The starting design is a 94-residue helical minibinder that lays its first and third helices against a DUF4258 domain-containing protein from Hydrogenophilales.

Target: MIGRDMAKSSKKQIEQQIRERALNTANILLTDHARKRMRERRITLAVVYDVLRKGILVREPEPGLRHEALECRMERYVEGRDIAVVVAFEMDTTGLPVITVMDI

Starting design: NEEDEEEKEEKEYFLSSLISLKGFIEELKKEDDVDDDDKEFLEKLEREIDYLYESVESSPHFDDKAWDELDKIEVKLIKFMFRLYKKELEEEEQ

Computed backbone of the complex, before any changes:
């Protein structure tokens, strides 16, 4: 009961925090893996930006490889494409490492 | 032919990536945490981007080595962003 209700409430809170953090461009931390995926999918930084600032969490956040972080998939229809950007979200930090990007 | 089409598409994506990166740097320059020395550093990166853009745009063929040059610029930016992030954390702890 606690896990499910907290996850639902946390999802909306996490979504809002991702959007708020992404307004500060210095928080958007591009990884080498994310850069590689952006090239493979032909997704620009401007699109990544737009997805993080204006997108939604459709899926429940999932535990990442590190227990401290949640993998959060922000989704938005941009320039004729359904785009997802996955970030590592931690409550106690301000950064948003971009893990990967994809067409959905 | 299809090979020319693919090269043209990659060149266009590469140039769009440069435009996008420059926009990202312009946004960084507006942040309160970015002082005048940081702005000067970022403006140097913008000049490197502009040079790379003109070099690639004016060439009749797209050379994959352009990606190596973009990688060098991006590595400098990534290191700057980590430095900025560490600086921000130190100020909060005081």
């Amino acid at each position: 009961m606690i896990g499910r209700d907290m996850a639902k409430s946390s999802k909306k809170q996490i979504e809002q925090q991702i959007r708020e953090r992404a307004l500060n461009t210095a928080n958007i931390l591009l990884t080498d893996h994310a850069r590689k995926r952006m090239r493979e999918r032909r997704i620009t930084l401007a699109v990544v930006y737009d997805v993080l600032r204006k997108g939604i969490l459709v899926r429940e956040p999932e535990p990442g490889l590190r227990h401290e972080a949640l993998e959060c998939r922000m989704e938005r229809y941009v320039e004729g494409r359904d785009i997802a950007v996955v970030v590592a979200f931690e409550m106690d930090t301000t950064g948003l490492p971009v893990i990967t990007v994809m067409d959905i | 032919n299809e090979e020319d089409e693919e090269e043209k598409e990659e060149k266009e994506y590469f140039l769009s990536s440069l435009i996008s990166l420059k926009g990202f740097i312009e946004e960084l320059k507006k942040e309160d945490d970015v002082d005048d020395d940081d702005k000067e550093f970022l403006e140097k990166l913008e000049r490197e981007i502009d040079y790379l853009y003109e070099s690639v745009e004016s060439s009749p063929h797209f050379d994959d080595k352009a990606w190596d040059e973009l990688d060098k610029i991006e590595v400098k930016l990534i290191k700057f962003m980590f430095r900025l992030y560490k600086k921000e954390l130190e100020e909060e702890e005081q």

On the binder's first helix, Tyr13 and Ser20 hydrogen-bond to the target's backbone, while Phe24 rests on target Thr25, Ile28, Leu45 and Tyr49. On the third, Asp71 and Glu74 pair with target Arg35 and Arg39. All structures, and all verdicts on binding, come from computation rather than experiment. Each design alters the binder of the parent, the best design so far.

## Design 1

What do E10D, Y13F and E31N do together? Predicted affinity increases. Binder Asp10 forms a salt bridge with target Arg42, and Asn31, in a loop, hydrogen-bonds to target Asn24. Binder Phe13 lacks tyrosine's hydroxyl and its backbone hydrogen bonds, but settles against target Arg42, Ile43 and Thr44. Any of these could contribute, and this becomes the parent.

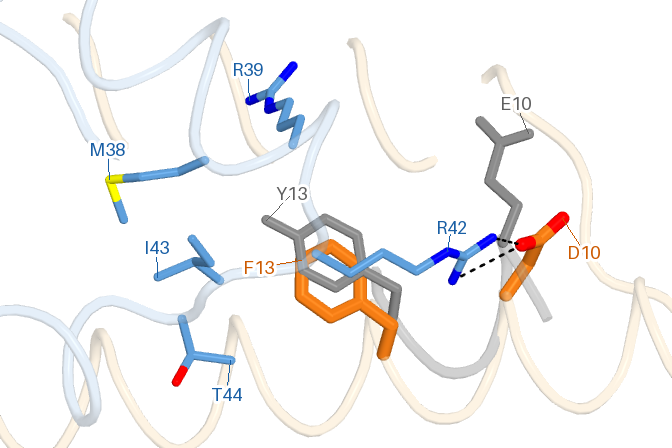
Y13F and E10D near target Arg42, Ile43 and Thr44, with old side chains gray, new ones orange and target residues blue. Dashes in these pictures mark polar contacts in a single prediction; the description keeps to bonds found in a majority of the models.

## Design 2

How do D10V, E27Q and N31K fare? Predicted affinity decreases sharply. The binder's Val10 and Gln27 cannot form salt bridges with target Arg42 and Arg53, although Gln27 makes a hydrogen bond. Binder Lys31 touches target Asn24 without hydrogen-bonding. Removing acids and adding a base probably suits this arginine-rich surface poorly.

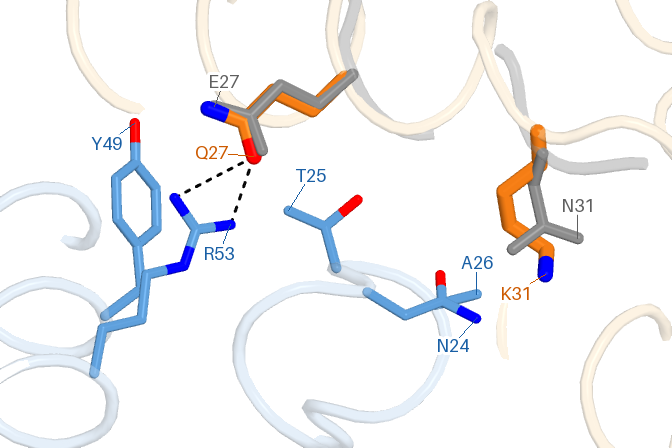
E27Q and N31K near target Asn24, Thr25 and Arg53.

## Design 3

What about E27Q with E88G and L89M? Predicted affinity is essentially unchanged, so the parent stays. Binder Gln27 again hydrogen-bonds to target Arg53, while the third-helix changes give up a hydrogen bond to target Thr94 and most contact with Thr93. These interactions look dispensable, suggesting that design 2 suffered mainly from its other changes.

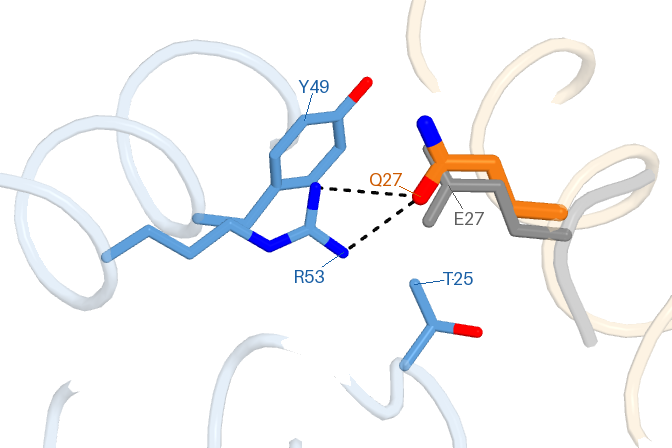
E27Q near target Thr25, Tyr49 and Arg53.

## Design 4

Do E7A, V75K and F82W help or hurt? They are expected to help, and all are kept. On the binder's third helix, Trp82 retains phenylalanine's contact with target Leu29, reaches Pro97 and hydrogen-bonds to the Leu30 backbone. A larger ring bearing an NH suits these strand residues. It is the likeliest contributor, since binder Ala7 and Lys75 make little or no contact.

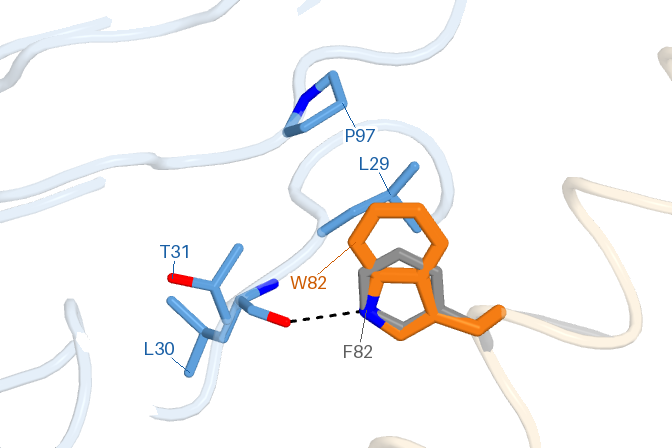
F82W near target Leu29, Leu30 and Pro97.

## Design 5

What follows from L21I, F24M and W82L? Predicted affinity drops steeply. Binder Leu82 still touches target Leu29, but misses Pro97 and cannot hydrogen-bond through its side chain. Binder Met24 loses target Ile28, while Ile21 gains contact with target Leu45. Losing the tryptophan is a plausible cause, though it is not isolated.

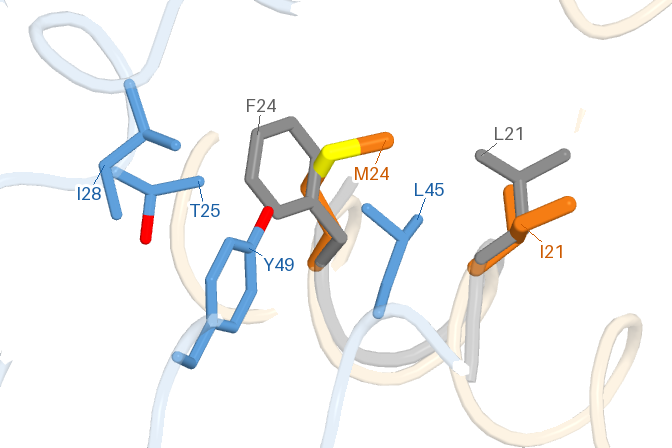
F24M and L21I near target Thr25, Ile28, Leu45 and Tyr49.

## Design 6

How does the binder take D10Y, E27Q and N31F? They are expected to hurt badly. Binder Tyr10 loses the salt bridge to target Arg42, and Phe31 cannot hydrogen-bond to target Asn24. The pose shifts, moving binder Phe13 toward target Val47 and Glu79. As in design 2, the small polar residues at binder positions 10 and 31 appear worth keeping.

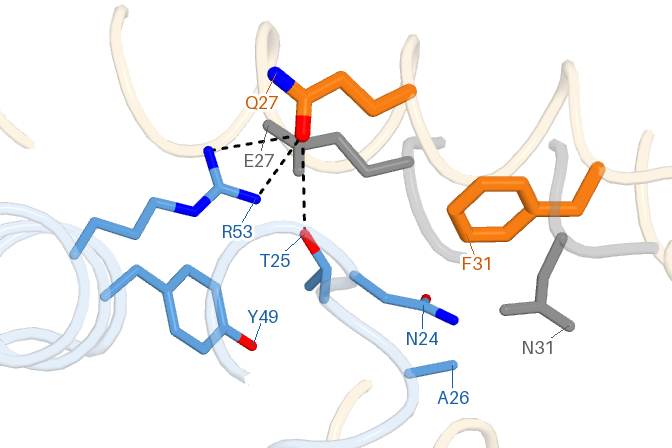
E27Q and N31F near target Asn24, Thr25 and Arg53.

## Design 7

What is the effect of E9A, F13W and E92D? Predicted affinity decreases greatly. In a shifted pose, binder Trp13 lies on target Val47, Glu79 and Arg81, away from phenylalanine's site. Binder residues 9 and 10 both lose hold of target Arg42, and Asp92 makes no steady contact. Tryptophan may be too bulky for the original site.

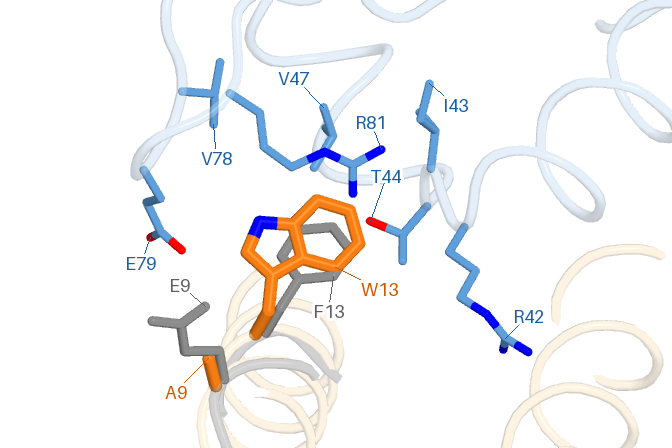
F13W and E9A near target Arg42, Val47, Glu79 and Arg81, with the old binder laid onto the new pose.

## Design 8

Where do F13A, L21I and L28A lead? To a large decrease in predicted affinity. The binder's Ala13 loses the ring's packing around target Arg42, and Ala28 lets go of target Thr25 and Ala26. Binder Ile21 meets target Leu45, but the pose moves. The first helix has probably lost hydrophobic anchoring at both ends of its contact patch.

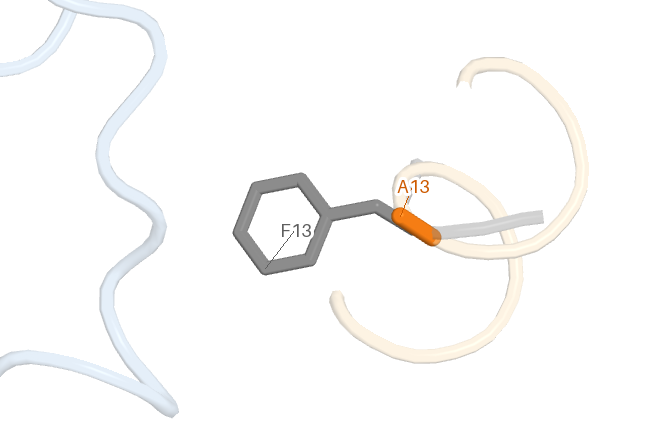
F13A, with the old binder laid onto the new pose and no target residue close enough to draw.

## Design 9

What happens with F13Y, F24L and E27R? Predicted affinity holds about level, and the parent stays. Binder Tyr13 fills the same site as phenylalanine and hydrogen-bonds to the backbone of target Arg39. Binder Leu24 keeps only target Thr25, and Arg27 forfeits the salt bridge to target Arg53. Either these losses matter little or the tyrosine offsets them.

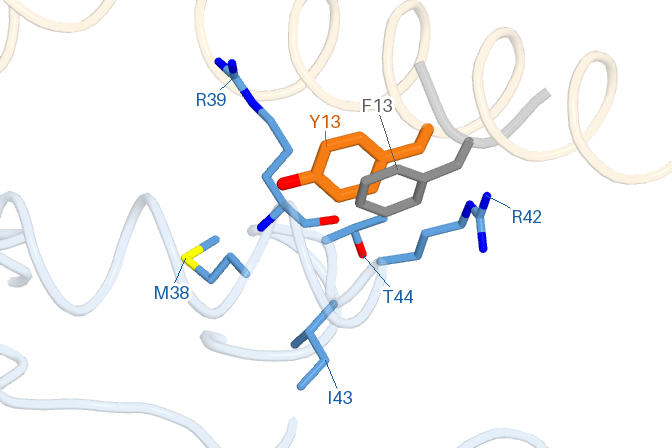
F13Y near target Met38, Arg39, Arg42, Ile43 and Thr44.

## Design 10

How do S17H, W67D and I78V compare with the parent? They are expected to hurt. Binder His17 gains contact with target Thr44 and Leu45. On the third helix, however, Asp67 hardly reaches target Arg39, and the shorter Val78 loses target Arg35. Arginines offer a greasy stem as well as a charge, so lost packing may explain the decline.

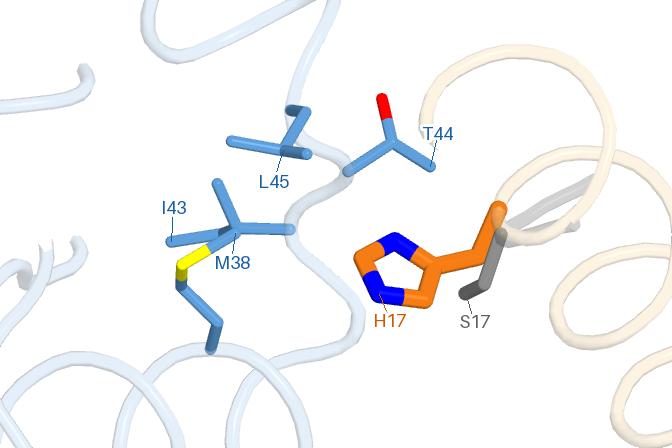
S17H near target Thr44 and Leu45.

## Design 11

What comes of F13W, E74V and Y85F? Predicted affinity falls sharply, and the binder cannot be placed reliably, so contacts offer no explanation. Bulk at binder position 13 and removal of the acid that paired with target Arg35 are both suspects.

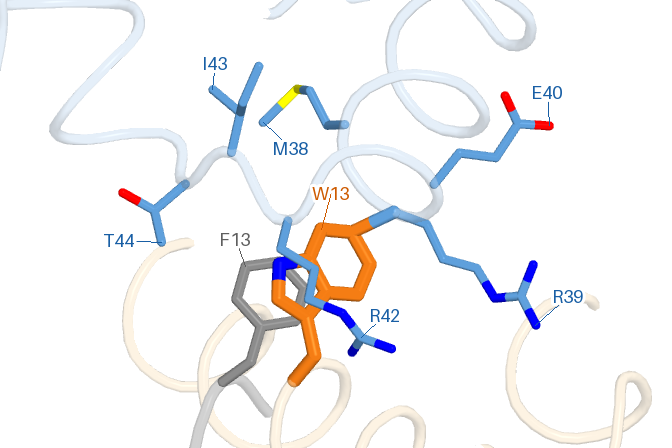
F13W near target Arg39, Arg42, Ile43 and Thr44.

## Design 12

What do S20A, F24A and E93N bring? Predicted affinity increases, making this the new parent. Binder Ala20 trades serine's backbone hydrogen bonds for packing on target Leu45 and Ala46. Binder Ala24 keeps only target Tyr49, and Asn93 has no steady partner. Meanwhile, binder Leu28 and Met81 gain packing on target Thr25. Small, helix-favoring alanines may let the surfaces fit more closely.

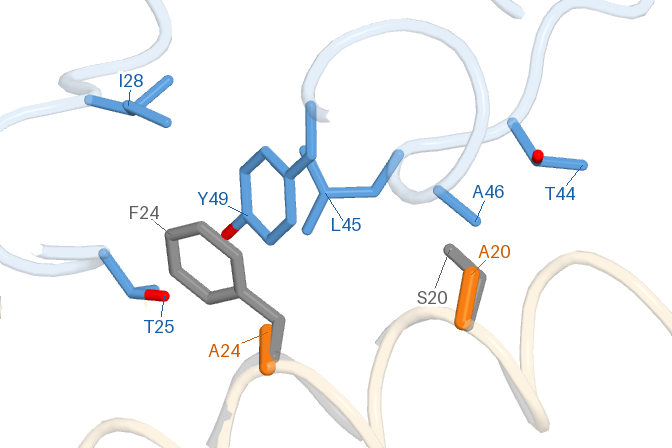
F24A and S20A near target Thr25, Leu45, Ala46 and Tyr49.

## Design 13

Do D35N, R83S and Y85F make a difference? Predicted affinity barely moves, and they are not kept. Binder positions 35 and 83 lie off the interface. Binder Phe85 preserves packing on target Leu29 and Gly95 and adds Thr93. The hydroxyl seems unnecessary, making Y85F an unlikely cause of design 11's decline.

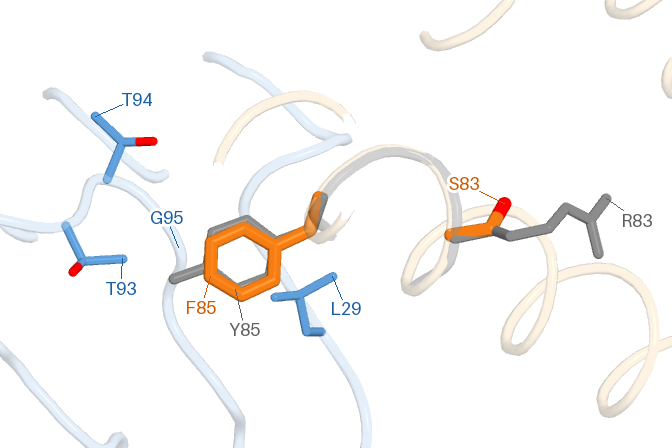
Y85F and R83S, with target Leu29, Thr93 and Gly95.

## Design 14

What results from D71W, M81F and L89Y? They are expected to hurt substantially. Binder Trp71 replaces a salt bridge to target Arg35 with packing on Arg39. Binder Phe81 touches target Thr25 and Ala26, as methionine did, and Tyr89 finds no partner. The pose shifts, breaking the salt bridges to target Arg42. Lost charge or added bulk could be responsible.

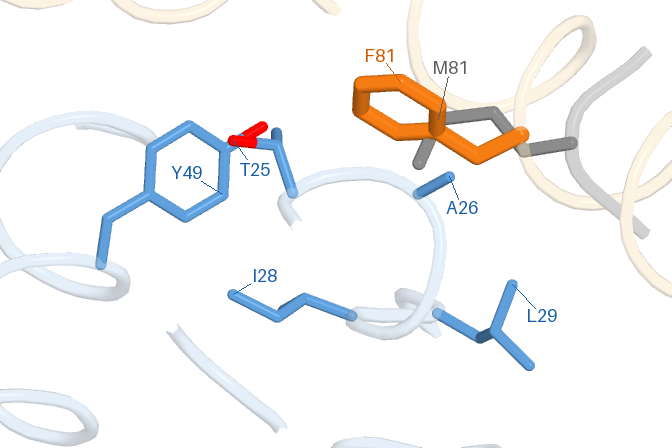
M81F near target Thr25 and Ala26.

## Design 15

How about F13W with S16H and E92N? Predicted affinity decreases. The binder shifts, Trp13 again lands by target Val47, Glu79 and Arg81, and the salt bridges to target Arg42 disappear. Binder His16 and Asn92 make little or no contact. The recurring displacement strengthens the case against tryptophan here.

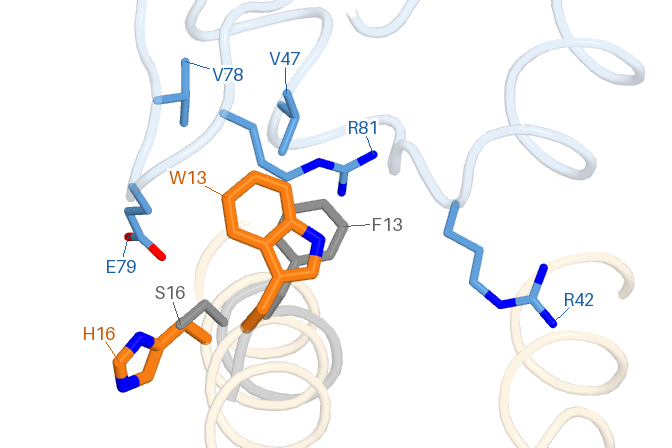
F13W and S16H near target Val47, Glu79 and Arg81, with the old binder laid onto the new pose.

## Design 16

What do A20V, A24Y and L28S do? Predicted affinity decreases markedly. Binder Val20 adds contact with target Tyr49, and Tyr24 hydrogen-bonds to the backbone of target Ile28. Binder Ser28, though, surrenders most of leucine's packing on target Thr25 and Ala26. That loss may outweigh the gains, and β-branched valine also favors helices less than alanine does.

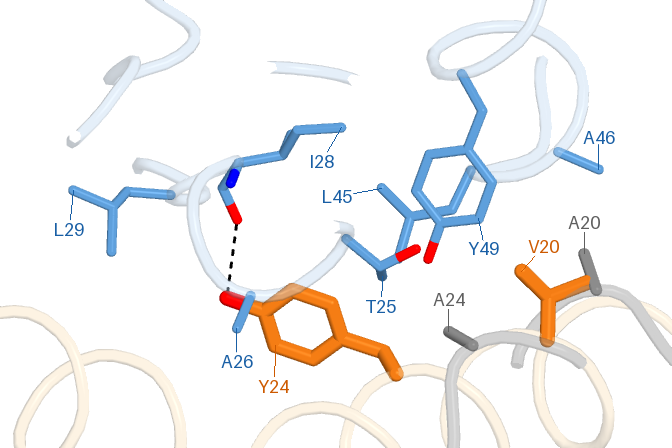
A24Y and A20V near target Thr25, Ile28, Leu45 and Tyr49.

## Design 17

What is the outcome of E6D, S16K and A20H? They are expected to hurt greatly. Binder His20 hydrogen-bonds to target Thr44 but loses Leu45. Binder Lys16 also meets target Thr44, and Asp6 only grazes target Arg42. The contacts hardly explain so large a drop, though crowding or added positive charge might.

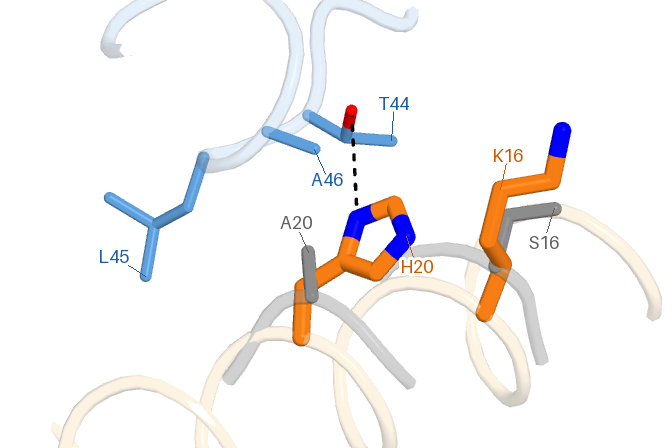
A20H and S16K near target Thr44, Leu45 and Ala46.

## What the target wants

Design 12 is the best overall, with a confidently modelled interface and predicted affinity far above the start. It carries E7A, E10D, Y13F, S20A, F24A, E31N, V75K, F82W and E93N.

Final design: NEEDEEAKEDKEFFLSSLIALKGAIEELKKNDDVDDDDKEFLEKLEREIDYLYESVESSPHFDDKAWDELDKIEKKLIKFMWRLYKKELEEENQ

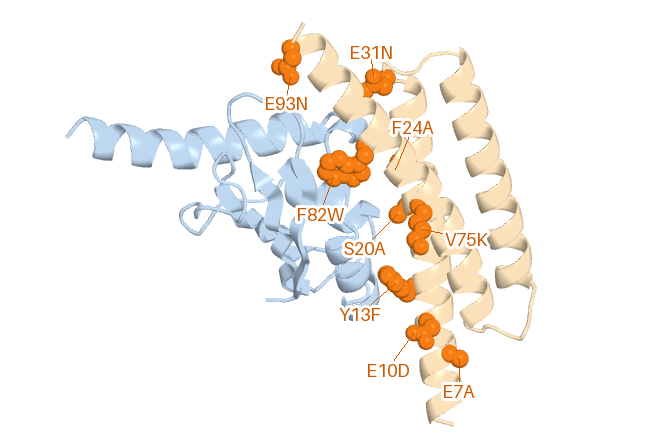
The final complex, with the target pale blue, the binder pale orange and side chains that differ from the start as orange spheres.

Since changes came in groups, preferences at single positions are inferences. The predictions favor acids at binder positions 9 and 10 facing target Arg42, and at 71 and 74 facing target Arg35. Binder position 13 suits phenylalanine or tyrosine, 20 and 24 do well with alanine, and 31 suits asparagine for its hydrogen bond to target Asn24.

They also favor hydrophobic packing from binder Leu28 and Met81 on target Thr25 and Ala26, and from binder Trp67 and Ile78 on the target's arginines. Against the target's strands, the binder does well with tryptophan at 82, which both packs and hydrogen-bonds, and tyrosine or phenylalanine at 85. Binder position 27 is comparatively tolerant.

The predictions disfavor tryptophan or alanine at binder position 13, larger side chains at 20, smaller ones at 28 or 82, and removal of the acids that pair with target Arg35 and Arg42.